Substitutions in a nanobody directed at a BrnT family toxin

The target is a BrnT family toxin, or possibly one domain of it: MELEWDETKRQWTLENRQLDFADVAFIDRASLVSEQDTRQDYGEVRFSSFAYLRGRLINFCWTPRAGGMRIFSMRKANDRERKKYQTR

The binder is a nanobody, numbered sequentially along its chain, and starts as: DVQLVESGGGLVQPGGSLRLSCAASESISGAPFMAWYRQGPGEQRELVAVIASTGKTDYADSVKGRFTISRDNAKNMVYLLMSNLRPEDTAVYYCNRDVWGPWGQGTQVTVSS

Modelled complex:
């Protein structure tokens, strides 16, 4: 599986959030929960997903690509999101 | 895990049509999307079509206007209706509910005169 991203966004996220887009390859796939991201008309189908990465619940936004996926953003889940995820 | 089985492929002349089916072993109603991919001889696998749980679709530029993806959640089925087929559509076609795999055997589509 191939991962794509905007390198400037990847570096910002790494520096400011201590999360690396490349680490999507290491998420716990059994924990993955995805919904379509309908907050804007992106001109393509996009998804917002939660999964554990090394024991921490994270969110990432992405779209399918020919070789895998393109990552747009990655962040830690907040307390409300963790509680919602745990009661799902 | 969910098992996905592709069918409906075959040999068809240019300009022809085929309908591919993807049968899921478990409910797909909770899946945020379903997708079709294809892999031609000596080529990398490529994304062909996506259908989100909302019903929104997206297509590779090479198939827009010719292919239609649909899903029937009650039957746990995903379909790819292919029209106006071209030799470059020759490939093994796979369905998938995420990008990580595993991938099934796929169904062969061969477009040849």
């Amino acid at each position: 599986m191939e991962l794509e991203w905007d390198e400037t966004k990847r570096q910002w996220t790494l520096e400011n959030r201590q999360l690396d887009f490349a680490d999507v390859a290491f998420i716990d796939r059994a924990s993955l929960v995805s919904e379509q991201d309908t907050r804007q008309d992106y001109g393509e189908v996009r998804f917002s997903s939660f999964a554990y990465l090394r024991g921490r619940l994270i969110n990432f936004c992405w779209t399918p690509r020919a070789g895998g996926m393109r990552i747009f953003s990655m962040r830690k889940a907040n307390d409300r999101e963790r509680k919602k995820y745990q009661t799902r | 895990d969910v098992q996905l089985v592709e069918s409906g492929g075959g040999l068809v002349q240019p300009g022809g049509s085929l309908r591919l089916s993807c049968a899921a072993s478990e409910s797909i109603s909770g899946a945020p999307f379903m997708a079709w991919y294809r892999q031609g001889p000596g080529e990398q696998r490529e994304l062909v079509a996506v259908i989100a749980s909302t019903g929104k679709t997206d297509y590779a530029d090479s198939v827009k206007g010719r292919f239609t993806i649909s899903r029937d959640n009650a039957k746990n089925m995903v379909y790819l209706l292919m029209s106006n087929l071209r030799p470059e559509d020759t490939a093994v076609y796979y369905c998938n509910r995420d990008v990580w795999g595993p991938w099934g055997q796929g169904t062969q589509v061969t477009v040849s005169s």

All structures here are modeled, and every effect on binding is a prediction drawn from them rather than a measurement.

Step 1 changes the binder's phenylalanine 33 to asparagine and aspartate 58 to phenylalanine. Phe33, in CDR1, rests against target Phe47 and Trp62, while Asp58, in CDR2, grazes target Glu44 and Val45. The predicted affinity is compromised relative to the starting design. The variant has no reliable placement on the target, though losing an aromatic contact is one plausible cause.

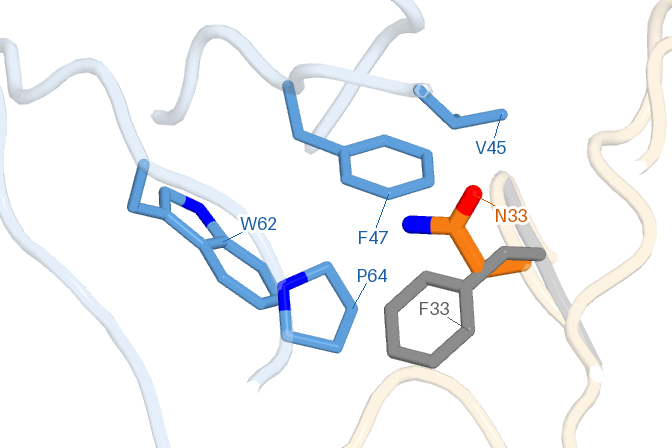
Phenylalanine 33 to asparagine is superimposed beside target Val45, Phe47, Trp62 and Pro64, with the old side chain gray, the new one orange and target residues blue. These views use one predicted model apiece and draw its polar contacts as dashes; only those that persist from model to model count as bonds in the text.

Step 2 returns to the starting design and changes glycine 30 to lysine and tryptophan 100 to phenylalanine. Gly30 has no lasting target contact, whereas Trp100, in CDR3, lies against target Met1, Ile27, Arg29, Leu32 and Met69. For predicted binding, the pair is harmful. The binding position becomes uncertain, and neither substitution can be singled out.

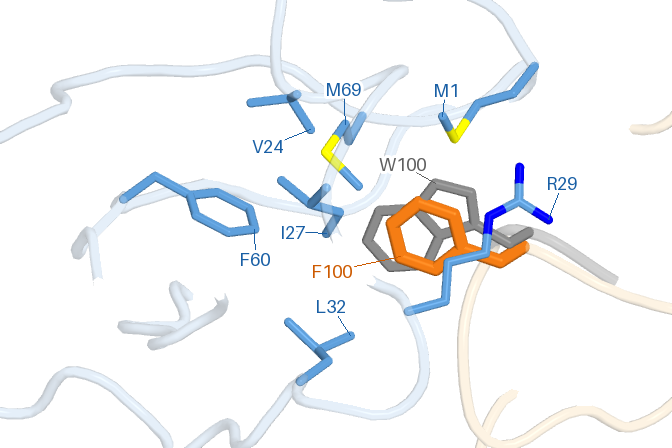
Tryptophan 100 to phenylalanine is shown with target Met1, Ile27, Arg29, Leu32 and Met69.

Step 3 changes aspartate 58 to tyrosine, aspartate 98 to glutamate and glycine 101 to glutamate. Asp58 brushes target Glu44 and Val45, while Asp98 forms a salt bridge, and Gly101 a backbone hydrogen bond, with target Arg29. Introducing these substitutions decreases the computed affinity. No dependable complex emerges, perhaps because longer side chains disturb the arrangement around that arginine.

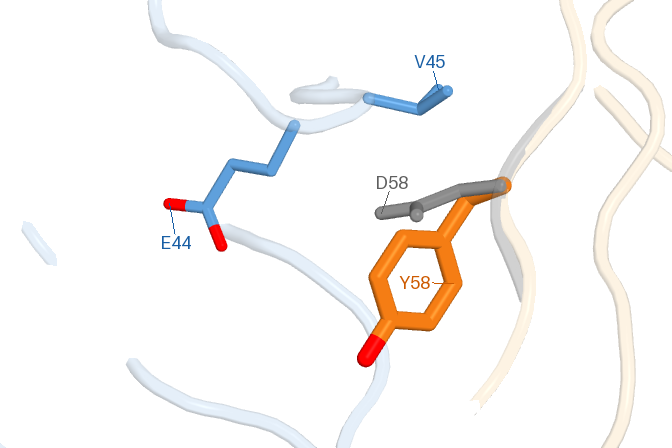
Aspartate 58 to tyrosine is superimposed beside target Glu44 and Val45.

Step 4 changes alanine 52 to leucine, lysine 56 to arginine and valine 99 to threonine. Ala52 touches target Gln36, Lys56 forms a salt bridge with target Asp41 and contacts Val45, and Val99 meets target Met1 and Trp62. The combination weakens predicted binding. Its placement is unresolved, although a hydroxyl at position 99 may suit those nonpolar neighbors poorly.

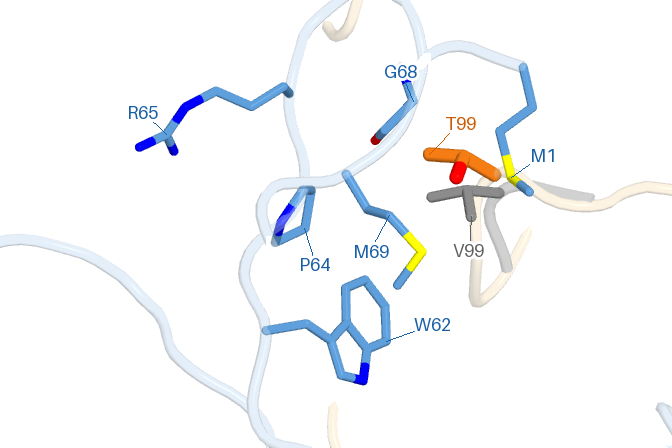
Valine 99 to threonine is shown with target Met1, Trp62, Pro64 and Met69.

Step 5 changes alanine 52 to histidine, lysine 56 to asparagine and aspartate 58 to asparagine. The old residues lie, respectively, against target Gln36, against Asp41 and Val45, and loosely near Glu44 and Val45. The predicted affinity is improved, making this the best design so far and the basis for further substitutions.

The binder shifts. His52 contacts target Glu44 and Pro64 and hydrogen-bonds to the backbone of Val45 and Pro64. Asn56 only skims target Gly43 and Glu44, while Asn58 meets target Arg65 and bonds to the Ala66 backbone. Framework residues Arg45 and Leu47 gain backbone-to-backbone hydrogen bonds with target Met1 and Gly67, respectively. Binder Pro32 trades target Ser34 for Val45, and binder Phe33 leaves target Trp62. The new hydrogen bonds probably outweigh the lost salt bridge, but this step isolates no single substitution.

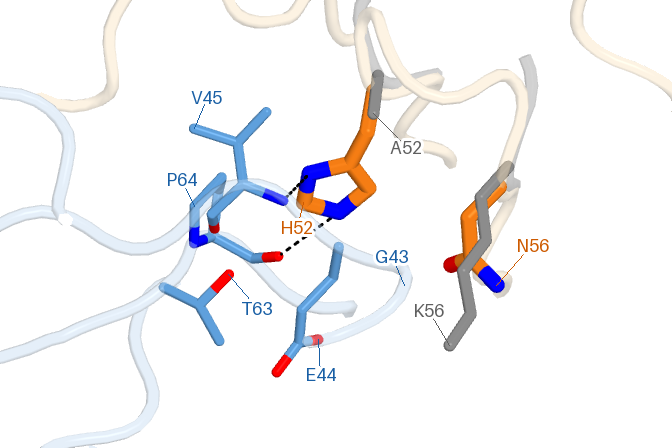
Alanine 52 to histidine and lysine 56 to asparagine are superimposed beside target Gly43, Glu44, Val45 and Pro64.

Step 6 changes histidine 52 to tyrosine, asparagine 56 to aspartate and glycine 101 to aspartate. His52 bonds to the backbone of target Val45 and Pro64, Asn56 skims target Gly43 and Glu44, and Gly101 now lacks a stable contact. For predicted binding, the set is very harmful. The model cannot place it reliably. Tyrosine may fail to reproduce the histidine's bonds, and Asp56 may repel target Glu44.

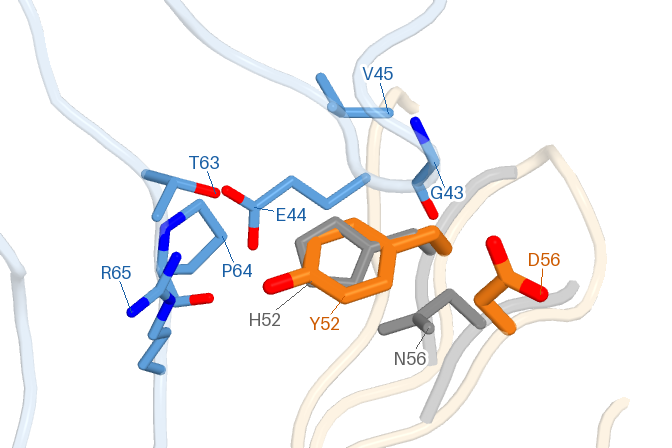
Histidine 52 to tyrosine and asparagine 56 to aspartate are superimposed beside target Gly43, Glu44, Val45 and Pro64.

Step 7 changes only proline 32 to isoleucine, at a CDR1 position touching target Gln36, Val45 and Phe47. Introducing isoleucine greatly decreases the expected affinity. No clear binding position remains. Both residues are nonpolar, so proline's compact shape or its restraint on the loop probably matters.

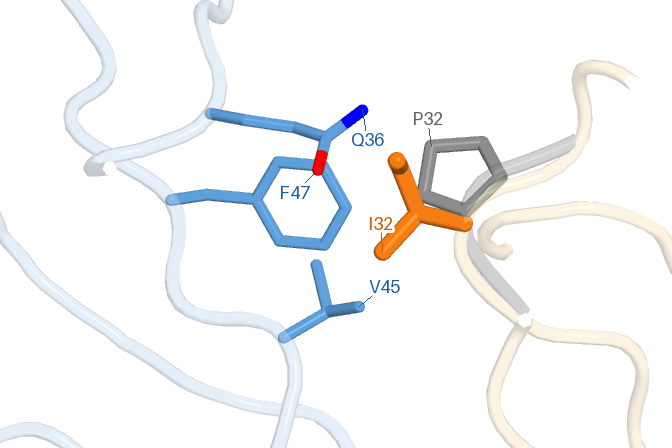
Proline 32 to isoleucine is superimposed beside target Gln36, Val45 and Phe47.

Step 8 changes asparagine 56 to glutamate and tyrosine 59 to leucine. Asn56 lightly touches target Gly43 and Glu44, and Tyr59 grazes target Ala66. The pair sharply weakens predicted binding. The complex is poorly defined, and such marginal contacts explain little, though repulsion from target Glu44 is again possible.

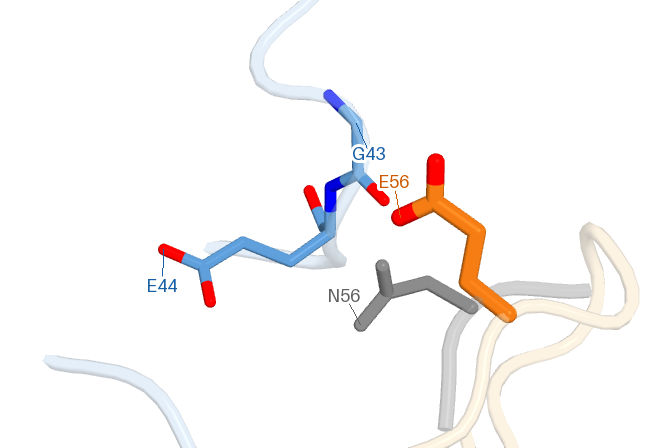
Asparagine 56 to glutamate is superimposed beside target Gly43 and Glu44.

Step 9 changes tryptophan 100 to tyrosine and glycine 101 to leucine. Trp100 covers target Met1, Ile27, Arg29, Leu32 and Met69, while Gly101 makes no persistent contact. The predicted affinity is severely compromised. Without a dependable placement, the effect of a smaller ring cannot be separated from that of losing a flexible glycine.

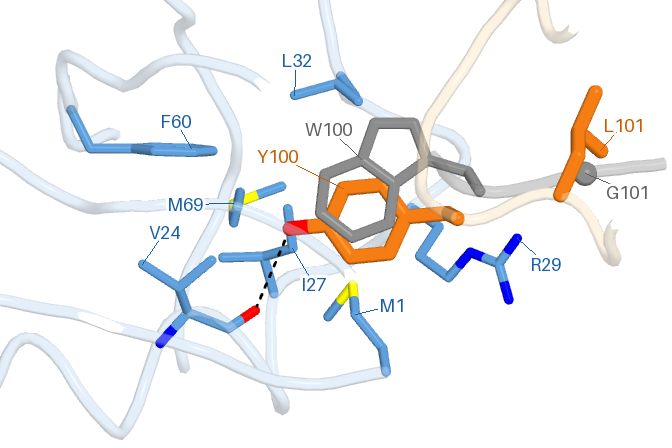
Tryptophan 100 to tyrosine and glycine 101 to leucine are shown with target Met1, Ile27, Arg29, Leu32 and Met69.

Step 10 changes proline 32 to phenylalanine, valine 50 to methionine and glycine 101 to glutamate. Pro32 meets target Gln36, Val45 and Phe47, Val50 rests on target Pro64, and Gly101 has no regular partner. For modeled binding, the combination is very harmful. Its position on the target is uncertain. Given step 7, losing the proline could be enough.

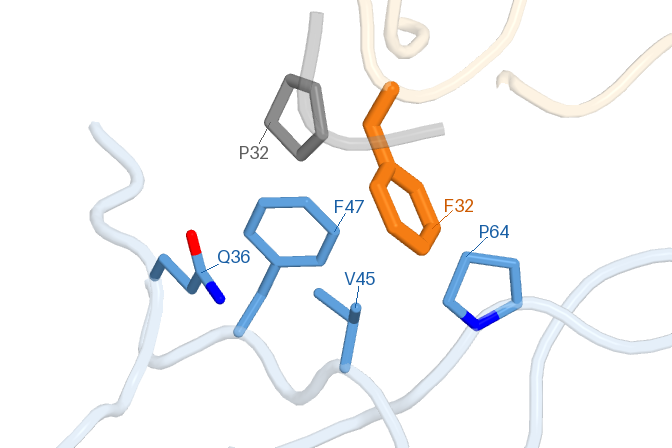
Proline 32 to phenylalanine is shown with target Gln36, Val45, Phe47 and Pro64.

Step 11 changes histidine 52 to alanine, asparagine 56 to lysine and tryptophan 100 to phenylalanine. The old residues, respectively, bond to target Val45 and Pro64, skim Gly43 and Glu44, and cover the patch around Arg29. Introducing these substitutions greatly decreases the predicted affinity. The binder shifts, with Ala52 against target Gln36 and Lys56 against target Glu44 and Val45. Phe100 keeps most of the tryptophan's partners and makes a backbone hydrogen bond to target Arg29, but loses Leu32. Several starting contacts return, suggesting that reversing the two CDR2 substitutions undoes the earlier repositioning.

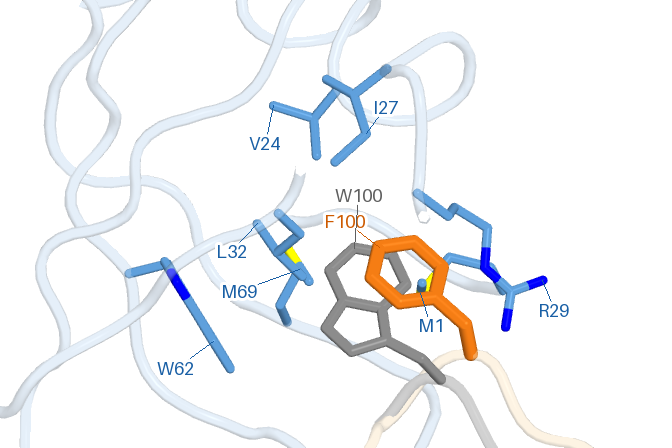
Tryptophan 100 to phenylalanine is shown with target Met1, Ile27, Arg29, Leu32 and Met69.

Step 12 changes asparagine 58 to aspartate, the starting residue. Asn58 contacts target Arg65 and bonds to the Ala66 backbone. The substitution strengthens predicted binding and is carried forward in the best design so far. Asp58 keeps the hydrogen bond but loses the close contact with Arg65, so contacts alone do not explain the gain. Attraction to that arginine may help, although no salt bridge appears.

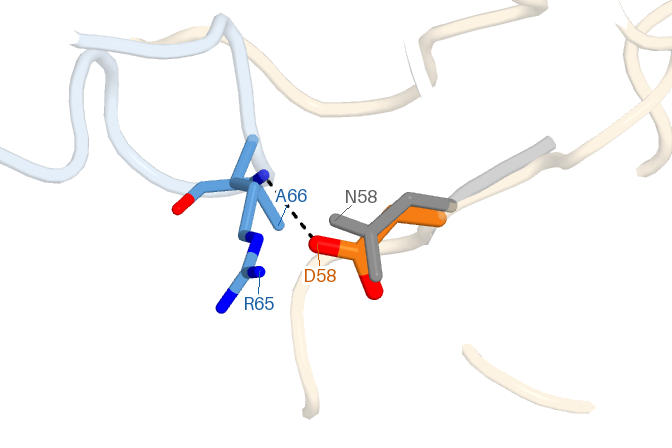
Asparagine 58 to aspartate is shown with target Arg65 and Ala66.

Step 13 changes threonine 54 to aspartate and tyrosine 59 to proline. Thr54, in CDR2, lies against target Gly43 and Glu44 and bonds to the Gly43 backbone, while Tyr59 grazes target Ala66. The predicted affinity is severely compromised. No reliable complex forms in the model. Aspartate normally cannot donate the threonine's hydrogen bond, and proline may distort the binder's backbone.

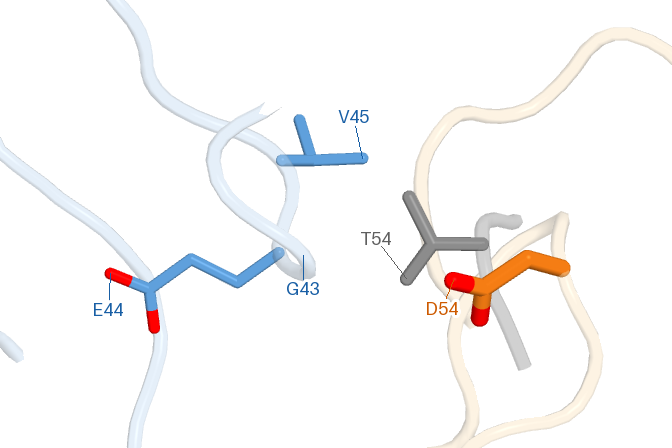
Threonine 54 to aspartate is superimposed beside target Gly43, Glu44 and Val45.

Step 14 changes proline 32 to tyrosine, where the proline meets target Gln36, Val45 and Phe47. For predicted binding, this is very harmful. The placement is unresolved, and a large ring seems no better able than isoleucine to stand in for proline.

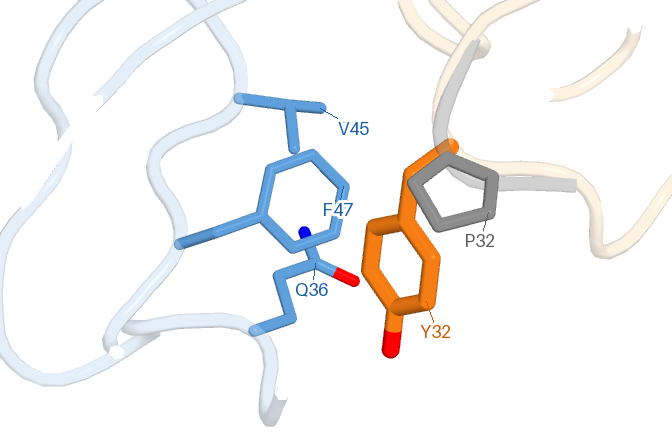
Proline 32 to tyrosine is superimposed beside target Gln36, Val45 and Phe47.

Step 15 changes proline 32 to glutamine and asparagine 56 to glycine. Pro32 contacts target Gln36, Val45 and Phe47, and Asn56 brushes target Gly43 and Glu44. Introducing the pair greatly decreases the computed affinity. The binding position is again unclear, consistent with a need for proline, though the glycine may contribute.

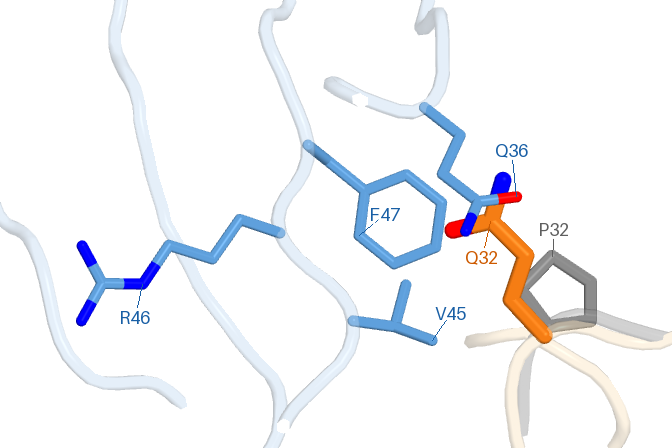
Proline 32 to glutamine is superimposed beside target Gln36, Val45 and Phe47.

Step 16 changes histidine 52 to alanine alone. His52 touches target Glu44, Val45 and Pro64 and bonds to the backbone of the latter two. The substitution sharply weakens predicted binding. Ala52 moves against target Gln36 and Phe47, several starting contacts return, and the framework's hydrogen bonds to target Met1 and Gly67 disappear. The histidine therefore appears to hold the whole binder in its shifted position.

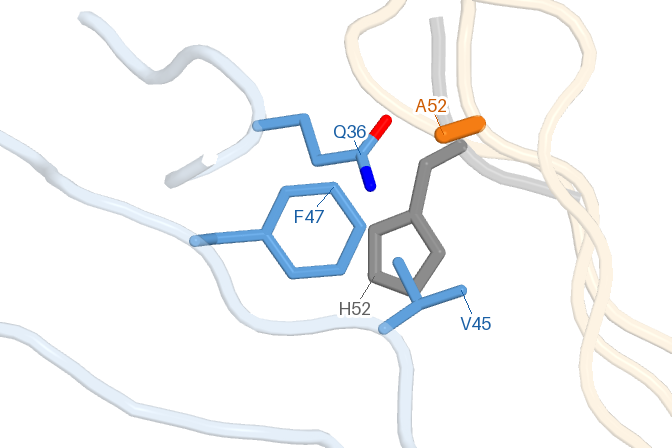
Histidine 52 to alanine is superimposed beside target Gln36, Val45 and Phe47.

Step 17 changes histidine 52 to phenylalanine and threonine 54 to serine. His52 bonds to the backbone of target Val45 and Pro64, and Thr54 to that of target Gly43. The predicted affinity is compromised. The binder sits differently, with Phe52 against target Ser34, Glu35, Gln36 and Phe47, and Ser54 hydrogen-bonded to target Glu35. A ring without nitrogen atoms probably cannot anchor the previous arrangement.

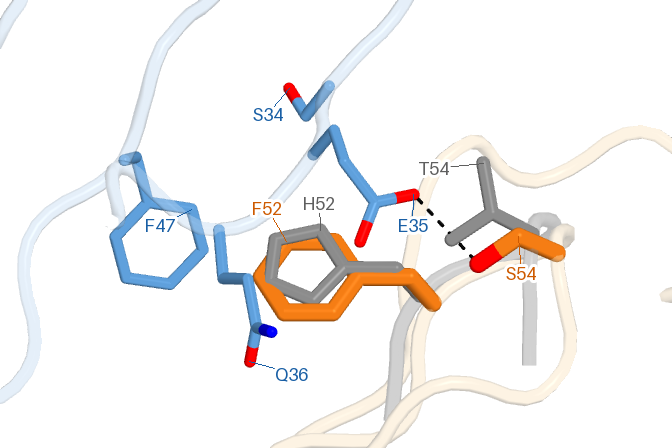
Histidine 52 to phenylalanine and threonine 54 to serine are superimposed beside target Ser34, Glu35, Gln36 and Phe47.

Step 18 changes threonine 54 to serine alone. Thr54 rests against target Gly43 and Glu44 and bonds to the Gly43 backbone. For predicted binding, the substitution is very harmful. Ser54 only grazes Gly43, binder Asn56 takes over the hydrogen bond, and binder His52 loses its bond to target Pro64. In this arrangement, threonine's methyl group likely steadies both its own hydroxyl and the nearby histidine.

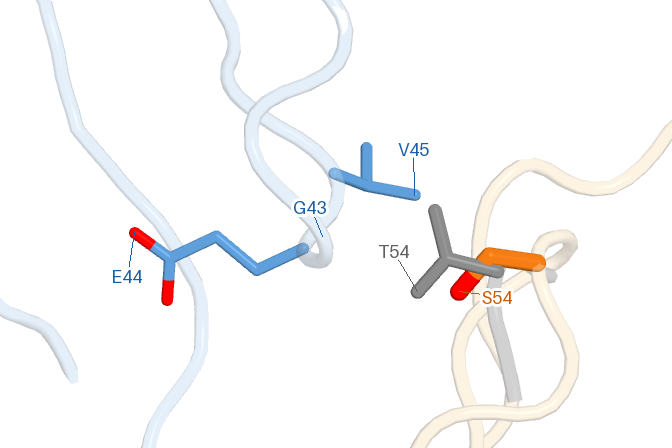
Threonine 54 to serine is shown with target Gly43, Glu44 and Val45.

Step 19 changes asparagine 56 to threonine and tryptophan 100 to tyrosine. Asn56 skims target Gly43 and Glu44, while Trp100 contacts target Ile27, Arg29, Leu32, Phe60 and Met69 and makes a backbone hydrogen bond to Arg29. Introducing the pair increases the predicted affinity, and both substitutions are kept. Thr56 hydrogen-bonds to the target Gly43 backbone, while Tyr100 retains only the packing with target Arg29 and Leu32. The added bond may offset the reduced contact, but neither substitution is tested alone. Tyr100 also appears in step 9, so that loss may owe more to Leu101.

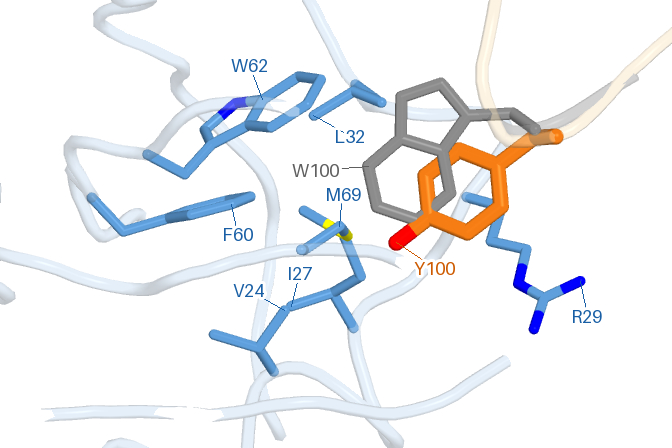
Tryptophan 100 to tyrosine is shown with target Ile27, Arg29, Leu32, Phe60 and Met69.

The design from step 19 is the best overall, with a confidently modeled interface and much stronger predicted binding than the start. Its net substitutions are alanine 52 to histidine, lysine 56 to threonine and tryptophan 100 to tyrosine.

Its sequence is: DVQLVESGGGLVQPGGSLRLSCAASESISGAPFMAWYRQGPGEQRELVAVIHSTGTTDYADSVKGRFTISRDNAKNMVYLLMSNLRPEDTAVYYCNRDVYGPWGQGTQVTVSS

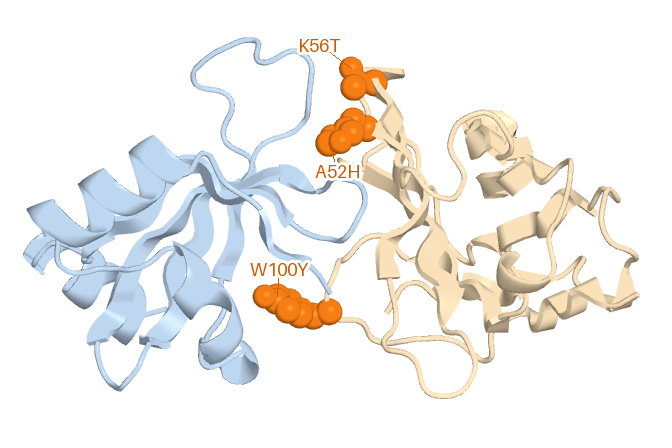
The final complex shows the target in pale blue, the binder in pale orange and the side chains that differ from the start as orange spheres.

Against this target, the predictions favor a CDR2 that hydrogen-bonds to exposed loop and strand backbone. Binder His52 bridges target Val45 and Pro64, Thr54 and Thr56 engage target Gly43, and Asp58 engages target Ala66. This arrangement also lets binder Arg45 and Leu47 pair with the backbone of target Met1 and Gly67. Around these bonds, the predictions favor compact or aromatic side chains: Pro32 against target Val45 and Phe47, Phe33 against target Phe47 and Pro64, Val50 against target Pro64 and Arg65, Val99 against target Trp62 and Met69, and Tyr100 against target Arg29 and Leu32.

The predictions most clearly disfavor replacing binder Pro32 or His52, or trimming Thr54 to serine. Acidic residues at binder positions 54 and 56, near target Glu44, and replacements of binder Tyr59 or Gly101 also appear unfavorable, although each is seen only alongside other substitutions.